Client: The target is a ComF family protein from an Acidobacteriota bacterium. Its site is an arginine-rich patch of helices and loops.

Target sequence: MPPLACPICGLPLPPVEEQEIHVCGACLSDPPPYESHASAYVYRGPVRSLLLLYKERRRYPLAHLLAGALVKAAGRRWPQEKWDLVVGVPSPLRRVLVRGFEPAGLLAAHAARLMGLPHRRFLRLRRAPRPQKGLSAAARRRNLSGAFVADPKVRGLRILLVDDIRTTGATLREASRVLRRAGARVHCATVATTLPRLLDLMEGEAGGGQSQEPDQDGVTEDPRTANSSATPGSEPGRCPP

Starting minibinder, 65 residues: MTELQKFQQFLKEEYGEEEAREMFDSPLENALEQYKEIYDDPEFIKEAEEEYEEIMREYEEWLKQ

Predicted starting complex, target first:
């Protein structure tokens, strides 16, 4: 019997005595704007090492392998779905120039080639001021709010949105929200997703930089939403409390 | 310091050590080449080239300190 998974975020769920079809608690309380998400792997062990080689050691030949895994996972998850194009989650232009490559864009290009679909830069980032040094993870996520711009040509299209790693899911949610408001229907595919145990490491001080000022362009806002620690990315078979 | 080392120091100061790794001799050019390879979007490529020029102008100002 195949493992049950959340039909929205793809979180594996236990098949025991639960209802036939379960949406995980996080998706029930805060449904994402995308139709569904699938990842090829969980971000741990050998997969973590492989993605570090790809992202941090810039082993570009890995893009074909990783894109193949992503496409296979999407095909297994959604065997009846058809898409009009592939779009990568963009990174800030200066960041890409400084790093020397764009991991999600390269994966999207390879995935599109494997699927016989166009790859288009129909999701963009607004040109932003230089990133603030020392921002906490939460502050960086707030800087993403309102940052994406969809090309109007996405209207009526079925888009496969590609990223390398899903952590909290905040980037996929915001990118999908913008594409959906522009009239697109979005499915998300990633190479790997993290699980809640990694998020549990942030209790206390595991993140290290949690005390950074949330100073940004004069906008003041609470970096915490209620239950933000319950974001998608739960361990397979766990329902949120 | 070599010109490469000075540029790497500039990137480290402006963008942080995580972003300014030593894996590429010419990260800006490598990124432009990748963009040209994966996107058929001349307006974006022009935008990326303009941003490259702006980063280089900021580096030139940094050198004067």
């Amino acid at each position: 019997m195949p493992p049950l998974a959340c039909p929205i975020c793809g979180l594996p769920l236990p098949p025991v005595e639960e209802q036939e079809i379960h949406v995980c608690g996080a998706c029930l309380s805060d449904p994402p704007p995308y139709e569904s998400h699938a990842s090829a792997y969980v971000y741990r062990g050998p997969v973590r090492s492989l993605l570090l080689l790809y992202k941090e050691r810039r082993r570009y030949p890995l893009a074909h392998l990783l894109a193949g895994a992503l496409v296979k996972a999407a095909g297994r998850r959604w065997p009846q779905e058809k898409w009009d194009l592939v779009v990568g989650v963009p990174s800030p232009l200066r960041r890409v120039l400084v790093r020397g490559f764009e991991p999600a864009g390269l994966l999207a290009a390879h995935a599109a080639r494997l699927m016989g679909l166009p790859h288009r830069r129909f999701l963009r980032l607004r040109r932003a001021p230089r990133p603030q040094k020392g921002l906490s993870a939460a502050a960086r996520r707030r800087n993403l709010s309102g940052a994406f711009v969809a090309d109007p040509k996405v209207r009526g299209l079925r888009i496969l949105l590609v990223d390398d790693i899903r952590t909290t899911g905040a980037t996929l949610r915001e990118a999908s929200r913008v594409l959906r408001r522009a009239g697109a229907r979005v499915h998300c595919a990633t190479v790997a997703t993290t699980l809640p145990r990694l998020l549990d490491l942030m209790e206390g001080e595991a993140g290290g930089g949690q005390s950074q000022e949330p100073d940004q362009d004069g906008v003041t806002e609470d970096p915490r939403t209620a239950n933000s620690s319950a974001t998608p990315g739960s361990e397979p078979g766990r329902c949120p409390p | 310091m070599t010109e490469l080392q000075k540029f790497q120091q500039f990137l480290k100061e402006e963008y942080g050590e995580e972003e300014a790794r030593e894996m590429f001799d010419s990260p800006l050019e490598n990124a432009l080449e990748q963009y040209k390879e994966i996107y058929d979007d001349p307006e974006f490529i022009k935008e990326a080239e303009e941003e490259y020029e702006e980063i280089m102008r900021e580096y030139e100002e940094w050198l004067k300190q």

How are changes to the binder judged?

Consultant: Each step is compared with the incumbent, the best design so far. Every effect reflects a score given to a predicted interface, so structures and outcomes alike are computed, not measured.

Client: What do p.Glu19Arg, p.Leu28Glu and p.Tyr35Trp do?

Consultant: The variant is far inferior by the score and cannot be placed reliably. Originally, Glu19 pairs with target Arg95, Leu28 rests on target Leu97, and Tyr35 meets target Leu93, Val96 and Glu102. Charge repulsion, lost hydrophobic contact or crowding could each contribute.

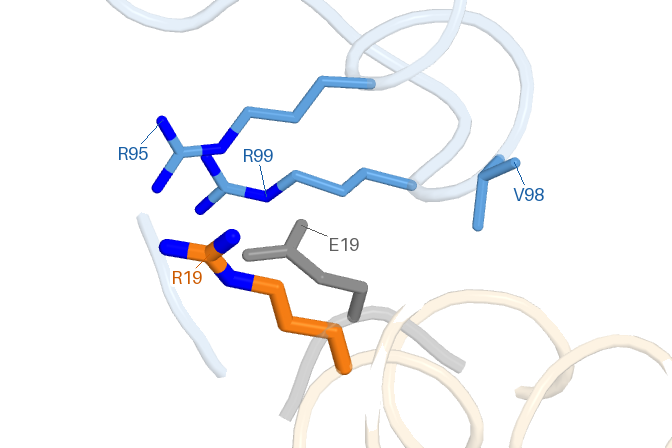
Here p.Glu19Arg is overlaid on the earlier pose, old side chain gray and new orange, with target Arg95, Val98 and Arg99 blue. Only one of the repeated predictions is pictured each time, with dashes for its possible hydrogen bonds; a bond that most other predictions lack is treated as absent in the text.

Client: And p.Met23Tyr, p.Gln34Asn and p.Tyr39His?

Consultant: They are computed to be unfavorable. The binder shifts, and position 23 leaves target Arg57 and Arg58 for Val98. Asn34 finds new hydrogen bonds but lacks glutamine's contact with target Phe101. His39 still bonds to target Glu102 but loses His119, so reduced packing may matter.

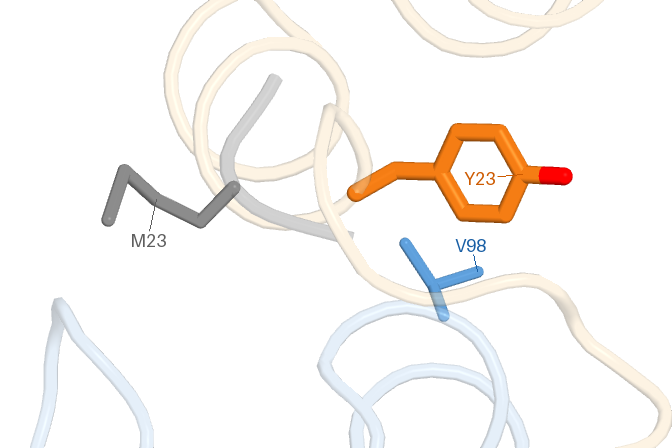
The change p.Met23Tyr appears beside target Val98, with the old binder overlaid on the new pose.

Client: What about p.Ala31Tyr, p.Gln34Phe and p.Glu51Gln?

Consultant: A much weaker binder is expected, with no dependable placement. Ala31 sits against target Val96, Leu97 and Gly100, where a ring may not fit. Neutralizing Glu51 also forfeits its salt bridges to target Arg94 and Arg127.

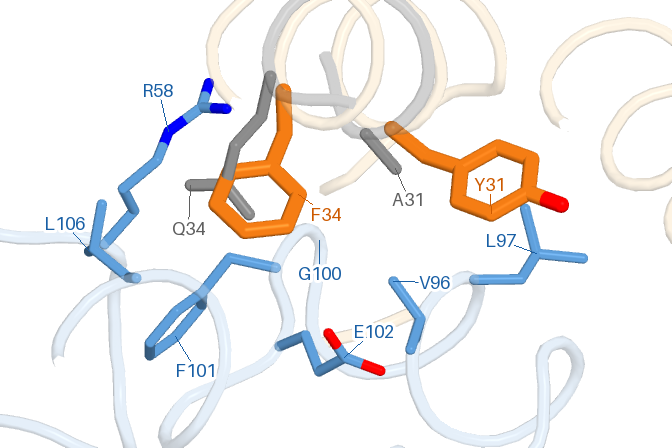
Target Arg58, Val96, Leu97, Gly100, Phe101, Glu102 and Leu106 accompany p.Gln34Phe and p.Ala31Tyr.

Client: How do p.Glu13Tyr, p.Tyr35Gln and p.Tyr52Trp fare?

Consultant: This step is inferior by the score. Gln35 hydrogen-bonds to target Glu102 but gives up the ring's packing against Leu93 and Val96. That loss may outweigh Trp52 settling on target Leu97, while Tyr13 only grazes the target.

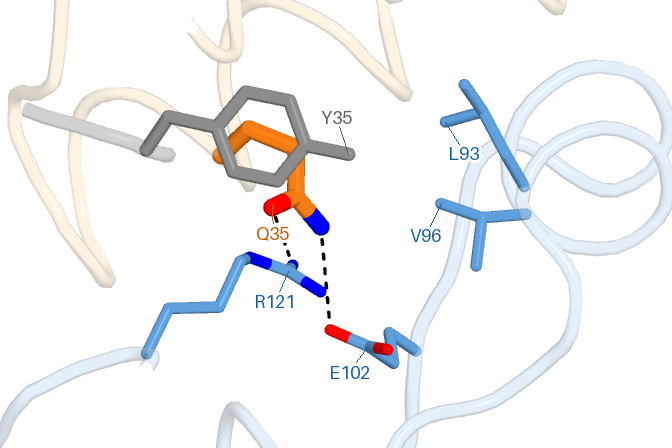
The change p.Tyr35Gln is shown with target Leu93, Val96, Glu102 and Arg121.

Client: And p.Ala31Gly with p.Tyr39Leu?

Consultant: The pair is computed to be strongly unfavorable, and its placement is uncertain. Glycine removes a methyl group from the interface, and leucine cannot supply Tyr39's hydrogen bond to target Glu102. Their effects are not separated.

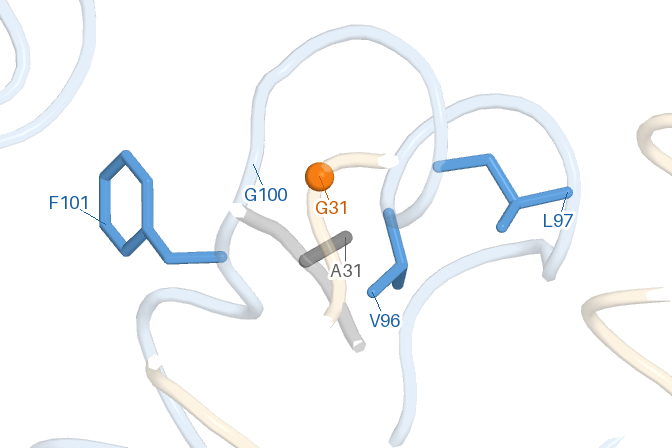
Target Val96, Leu97, Gly100 and Phe101 are drawn around p.Ala31Gly.

Client: What follows from p.Ile38Val and p.Glu51Ile?

Consultant: Weaker binding is predicted. In a shifted pose, the smaller Val38 keeps target Leu106 but loses Gly105, Ala109 and His119. Ile51 still lies against target Leu93, Arg94 and Leu97 but forms no salt bridges, suggesting that packing cannot replace the charge.

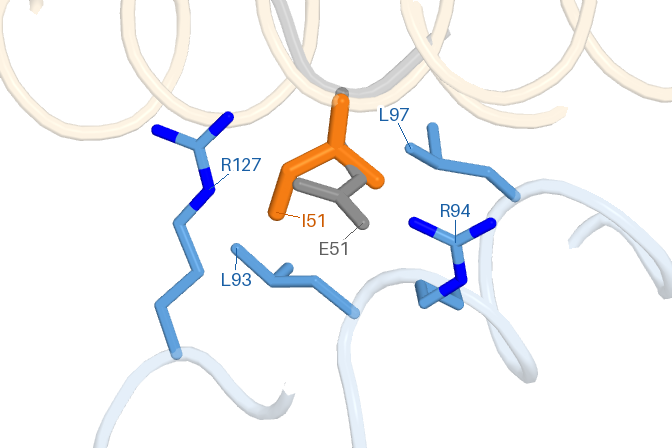
With the old binder overlaid on the new pose, p.Glu51Ile appears among target Leu93, Arg94, Leu97 and Arg127.

Client: And p.Glu19Asp with p.Glu51Arg?

Consultant: The result is inferior by the score. The binder moves, and Asp19 pairs with target Arg94 and Arg95. Arg51, however, brings positive charge near target Arg94 and Arg127, plausibly turning attraction into repulsion.

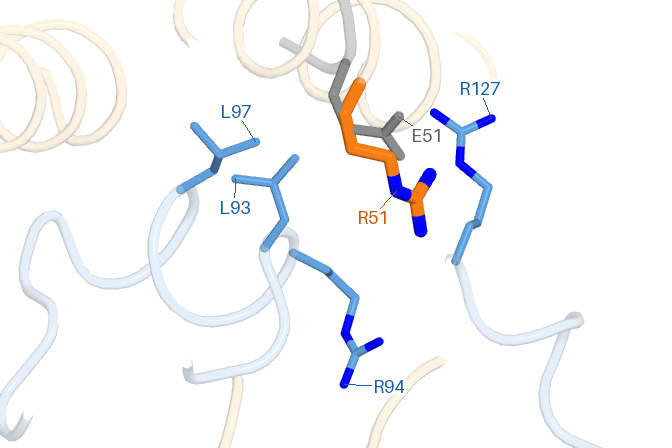
The change p.Glu51Arg is shown with target Leu93, Arg94, Leu97 and Arg127.

Client: What of p.Glu14Gln and p.Ala48Ile?

Consultant: They are computed to be unfavorable. Position 14 hardly reaches the target either way. Ala48 nestles against target Leu93, whereas isoleucine only brushes it, and binder Leu28 and Ala31 lose backbone hydrogen bonds. The branched side chain may disturb the fit.

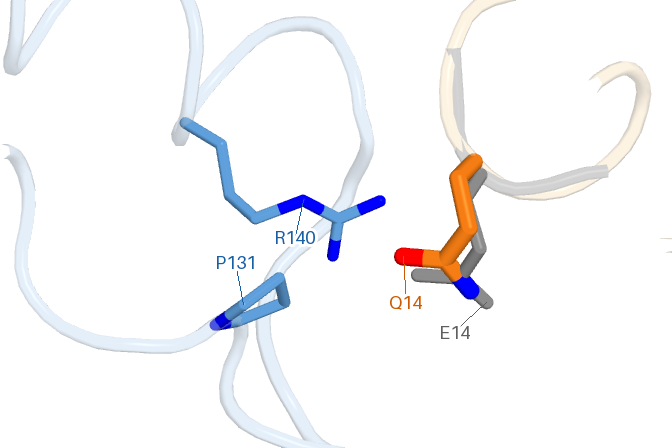
Target Pro131 and Arg140 accompany p.Glu14Gln, with the old binder overlaid on the new pose.

Client: And p.Leu11Glu with p.Glu51Gln?

Consultant: This variant is expected to bind much more weakly, and no trustworthy pose emerges. Leu11 normally covers target Val98, a hydrophobic partner poorly suited to glutamate, while Gln51 lacks the charge that complements the target's arginines.

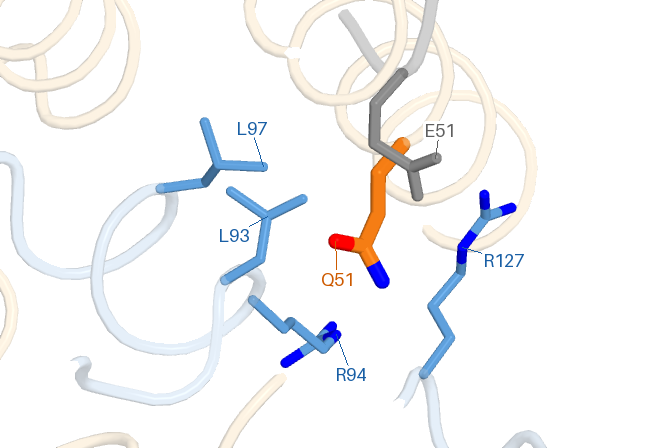
Target Leu93, Arg94, Leu97 and Arg127 surround p.Glu51Gln.

Client: How about p.Glu13Lys and p.Asp41Asn?

Consultant: By the score, they are inferior. Position 13 has no lasting target contact before or after. Asn41 loses aspartate's salt bridge to target Arg121, a plausible cause, though the pose also moves.

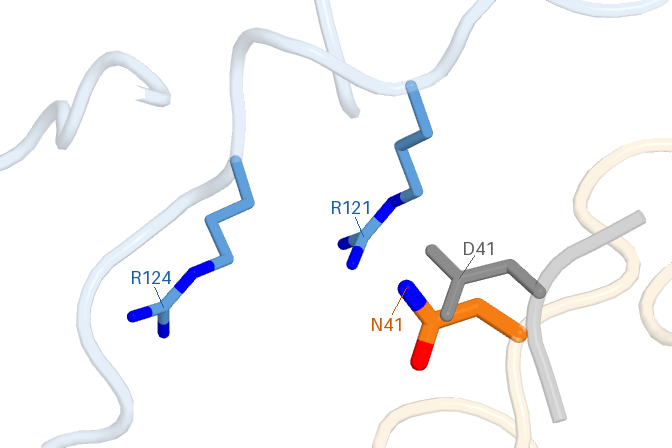
The change p.Asp41Asn appears with target Arg121 and Arg124.

Client: And p.Phe44Val with p.Glu51Gln?

Consultant: A weaker binder is expected, so the starting design remains the incumbent. As the binder shifts, Val44 keeps target Arg121 but loses Leu93. Gln51 retains its packing, but a hydrogen bond to target Arg127 replaces the salt bridges, probably a poor exchange.

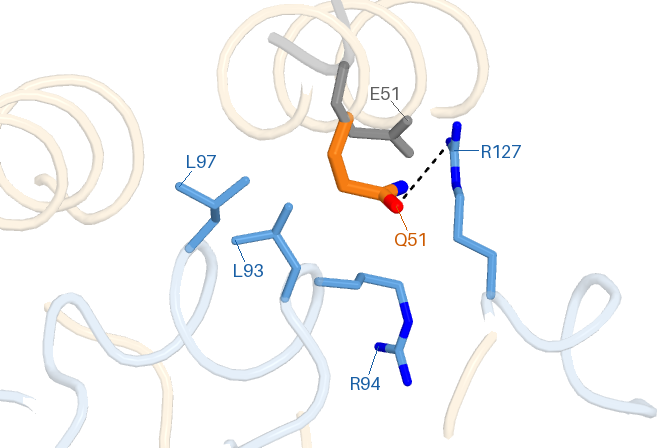
Here p.Glu51Gln is drawn with target Leu93, Arg94, Leu97 and Arg127.

Client: What do p.Glu22Met, p.Tyr35Phe and p.Phe44Asp do?

Consultant: Together they are superior by the score and form the new incumbent. The pose shifts, and Met22 rests on target Arg99, where glutamate had no stable partner. Phe35 keeps a ring against target Leu93, trading Val96 and Glu102 for Arg121. Asp44 gives up target Leu93 but adds a salt bridge to Arg121. Both packing and charge pairing may help.

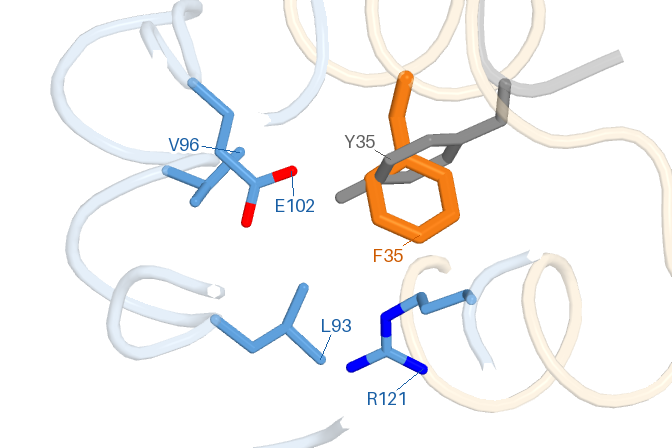
Target Leu93, Val96, Glu102 and Arg121 accompany p.Tyr35Phe.

Client: And p.Tyr15Leu with p.Glu51Ala?

Consultant: They are computed to be unfavorable and are not kept. Leu15 loses tyrosine's hydrogen bond and close packing with target Arg94. Ala51 reaches only target Leu93, giving up Leu97 and the salt bridges. Both changes seem to loosen the hold on target Arg94.

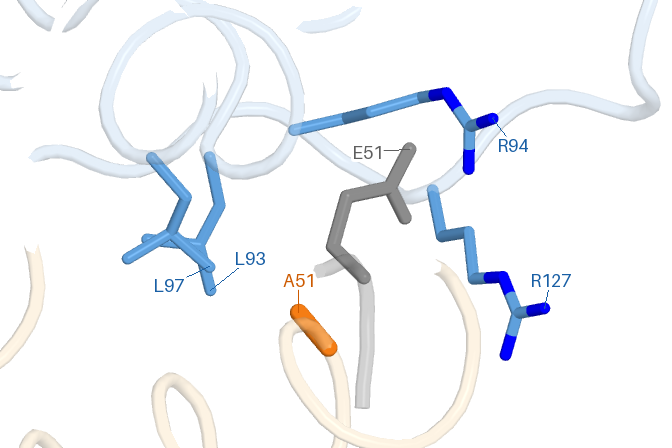
The change p.Glu51Ala is shown with target Leu93, Arg94, Leu97 and Arg127.

Client: What about p.Phe24Ser and p.Ile38Leu?

Consultant: This is expected to be a stronger binder, and both changes carry forward. The incumbent's Phe24 has no consistent contact, whereas Ser24, in an adjusted pose, bonds backbone to backbone with target Val98 and touches Arg99. A smaller residue may let the loop approach. Leu38 keeps target Leu106 but loses Gly105.

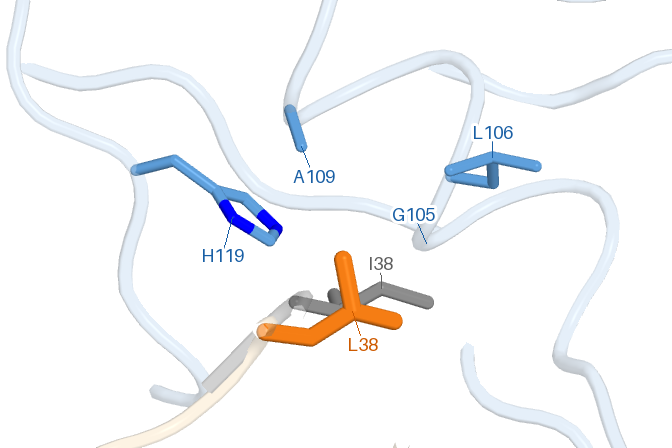
Target Gly105, Leu106, Ala109 and His119 are drawn with p.Ile38Leu.

Client: And p.Ala31Gly with p.Glu47Arg?

Consultant: The pair is computed to be favorable and joins the incumbent. Local contacts do not explain why: Gly31 only skims target Leu97, where alanine packed, and Arg47 abandons target Leu93 and a salt bridge with Arg121 to lie against the like-charged Arg124. The accompanying shift may help, as binder Glu19 gains a salt bridge to target Arg94 and binder Pro27 meets target Val98.

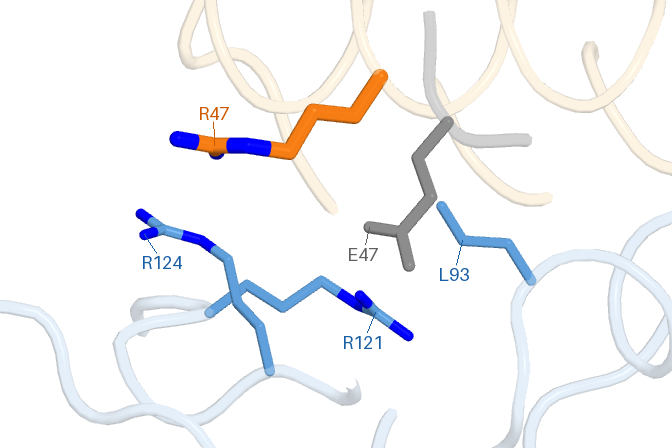
The change p.Glu47Arg appears with target Leu93, Arg121 and Arg124.

Client: How do p.Phe7Gly and p.Glu13Pro fare?

Consultant: They are far inferior by the score and are discarded. Neither position has much target contact, yet binder Glu19 and Arg21 lose salt bridges to target Arg94 and Glu56. Glycine and proline both tend to destabilize helices, so the binder's first helix may be disturbed.

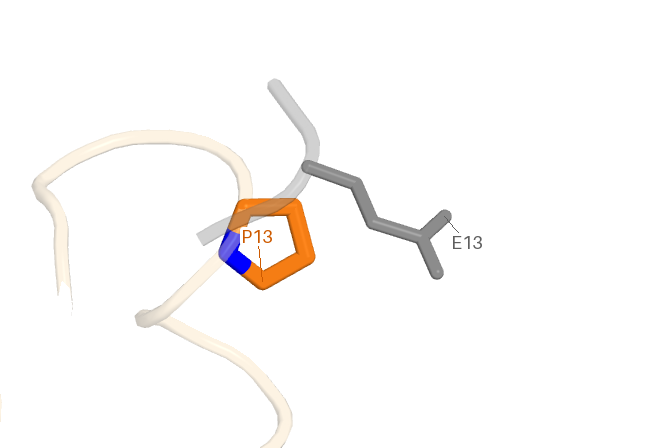
The change p.Glu13Pro is shown with no target residue near enough to draw.

Client: Which design is best overall?

Consultant: The one from step 15, far superior to the start by the score, with a confidently predicted interface. It carries p.Glu22Met, p.Phe24Ser, p.Ala31Gly, p.Tyr35Phe, p.Ile38Leu, p.Phe44Asp and p.Glu47Arg.

Its sequence: MTELQKFQQFLKEEYGEEEARMMSDSPLENGLEQFKELYDDPEDIKRAEEEYEEIMREYEEWLKQ

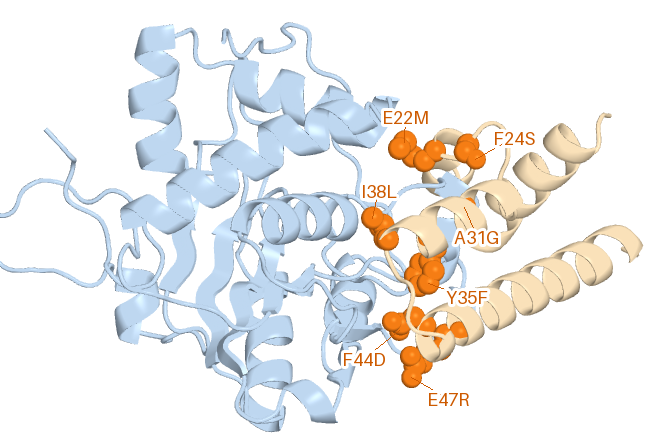
The whole complex shows the target pale blue and the binder pale orange, with side chains that differ from the start as orange spheres.

Client: What does this target want from a binder?

Consultant: The predictions favor hydrophobic packing bordered by acidic side chains, although no change is assessed alone. Binder Leu11, Leu28, Leu32, Phe35 and Ile55 cover target Leu93, Val96, Leu97 and Val98, while binder Leu38 meets target Leu106. Acids at binder positions 14, 19, 44, 51, 58 and 61 pair with target arginines, and binder Arg21 with target Glu56. Also favored in the binder are tyrosines at 15 and 39, methionine at 22, and small residues at 24 and 31.

The predictions argue against replacing binder Glu51, since every step doing so is inferior. More tentatively, they disfavor charges at binder positions 11 and 28, bulk at 31 and 48, losing the ring at 35, and helix breakers in the first helix.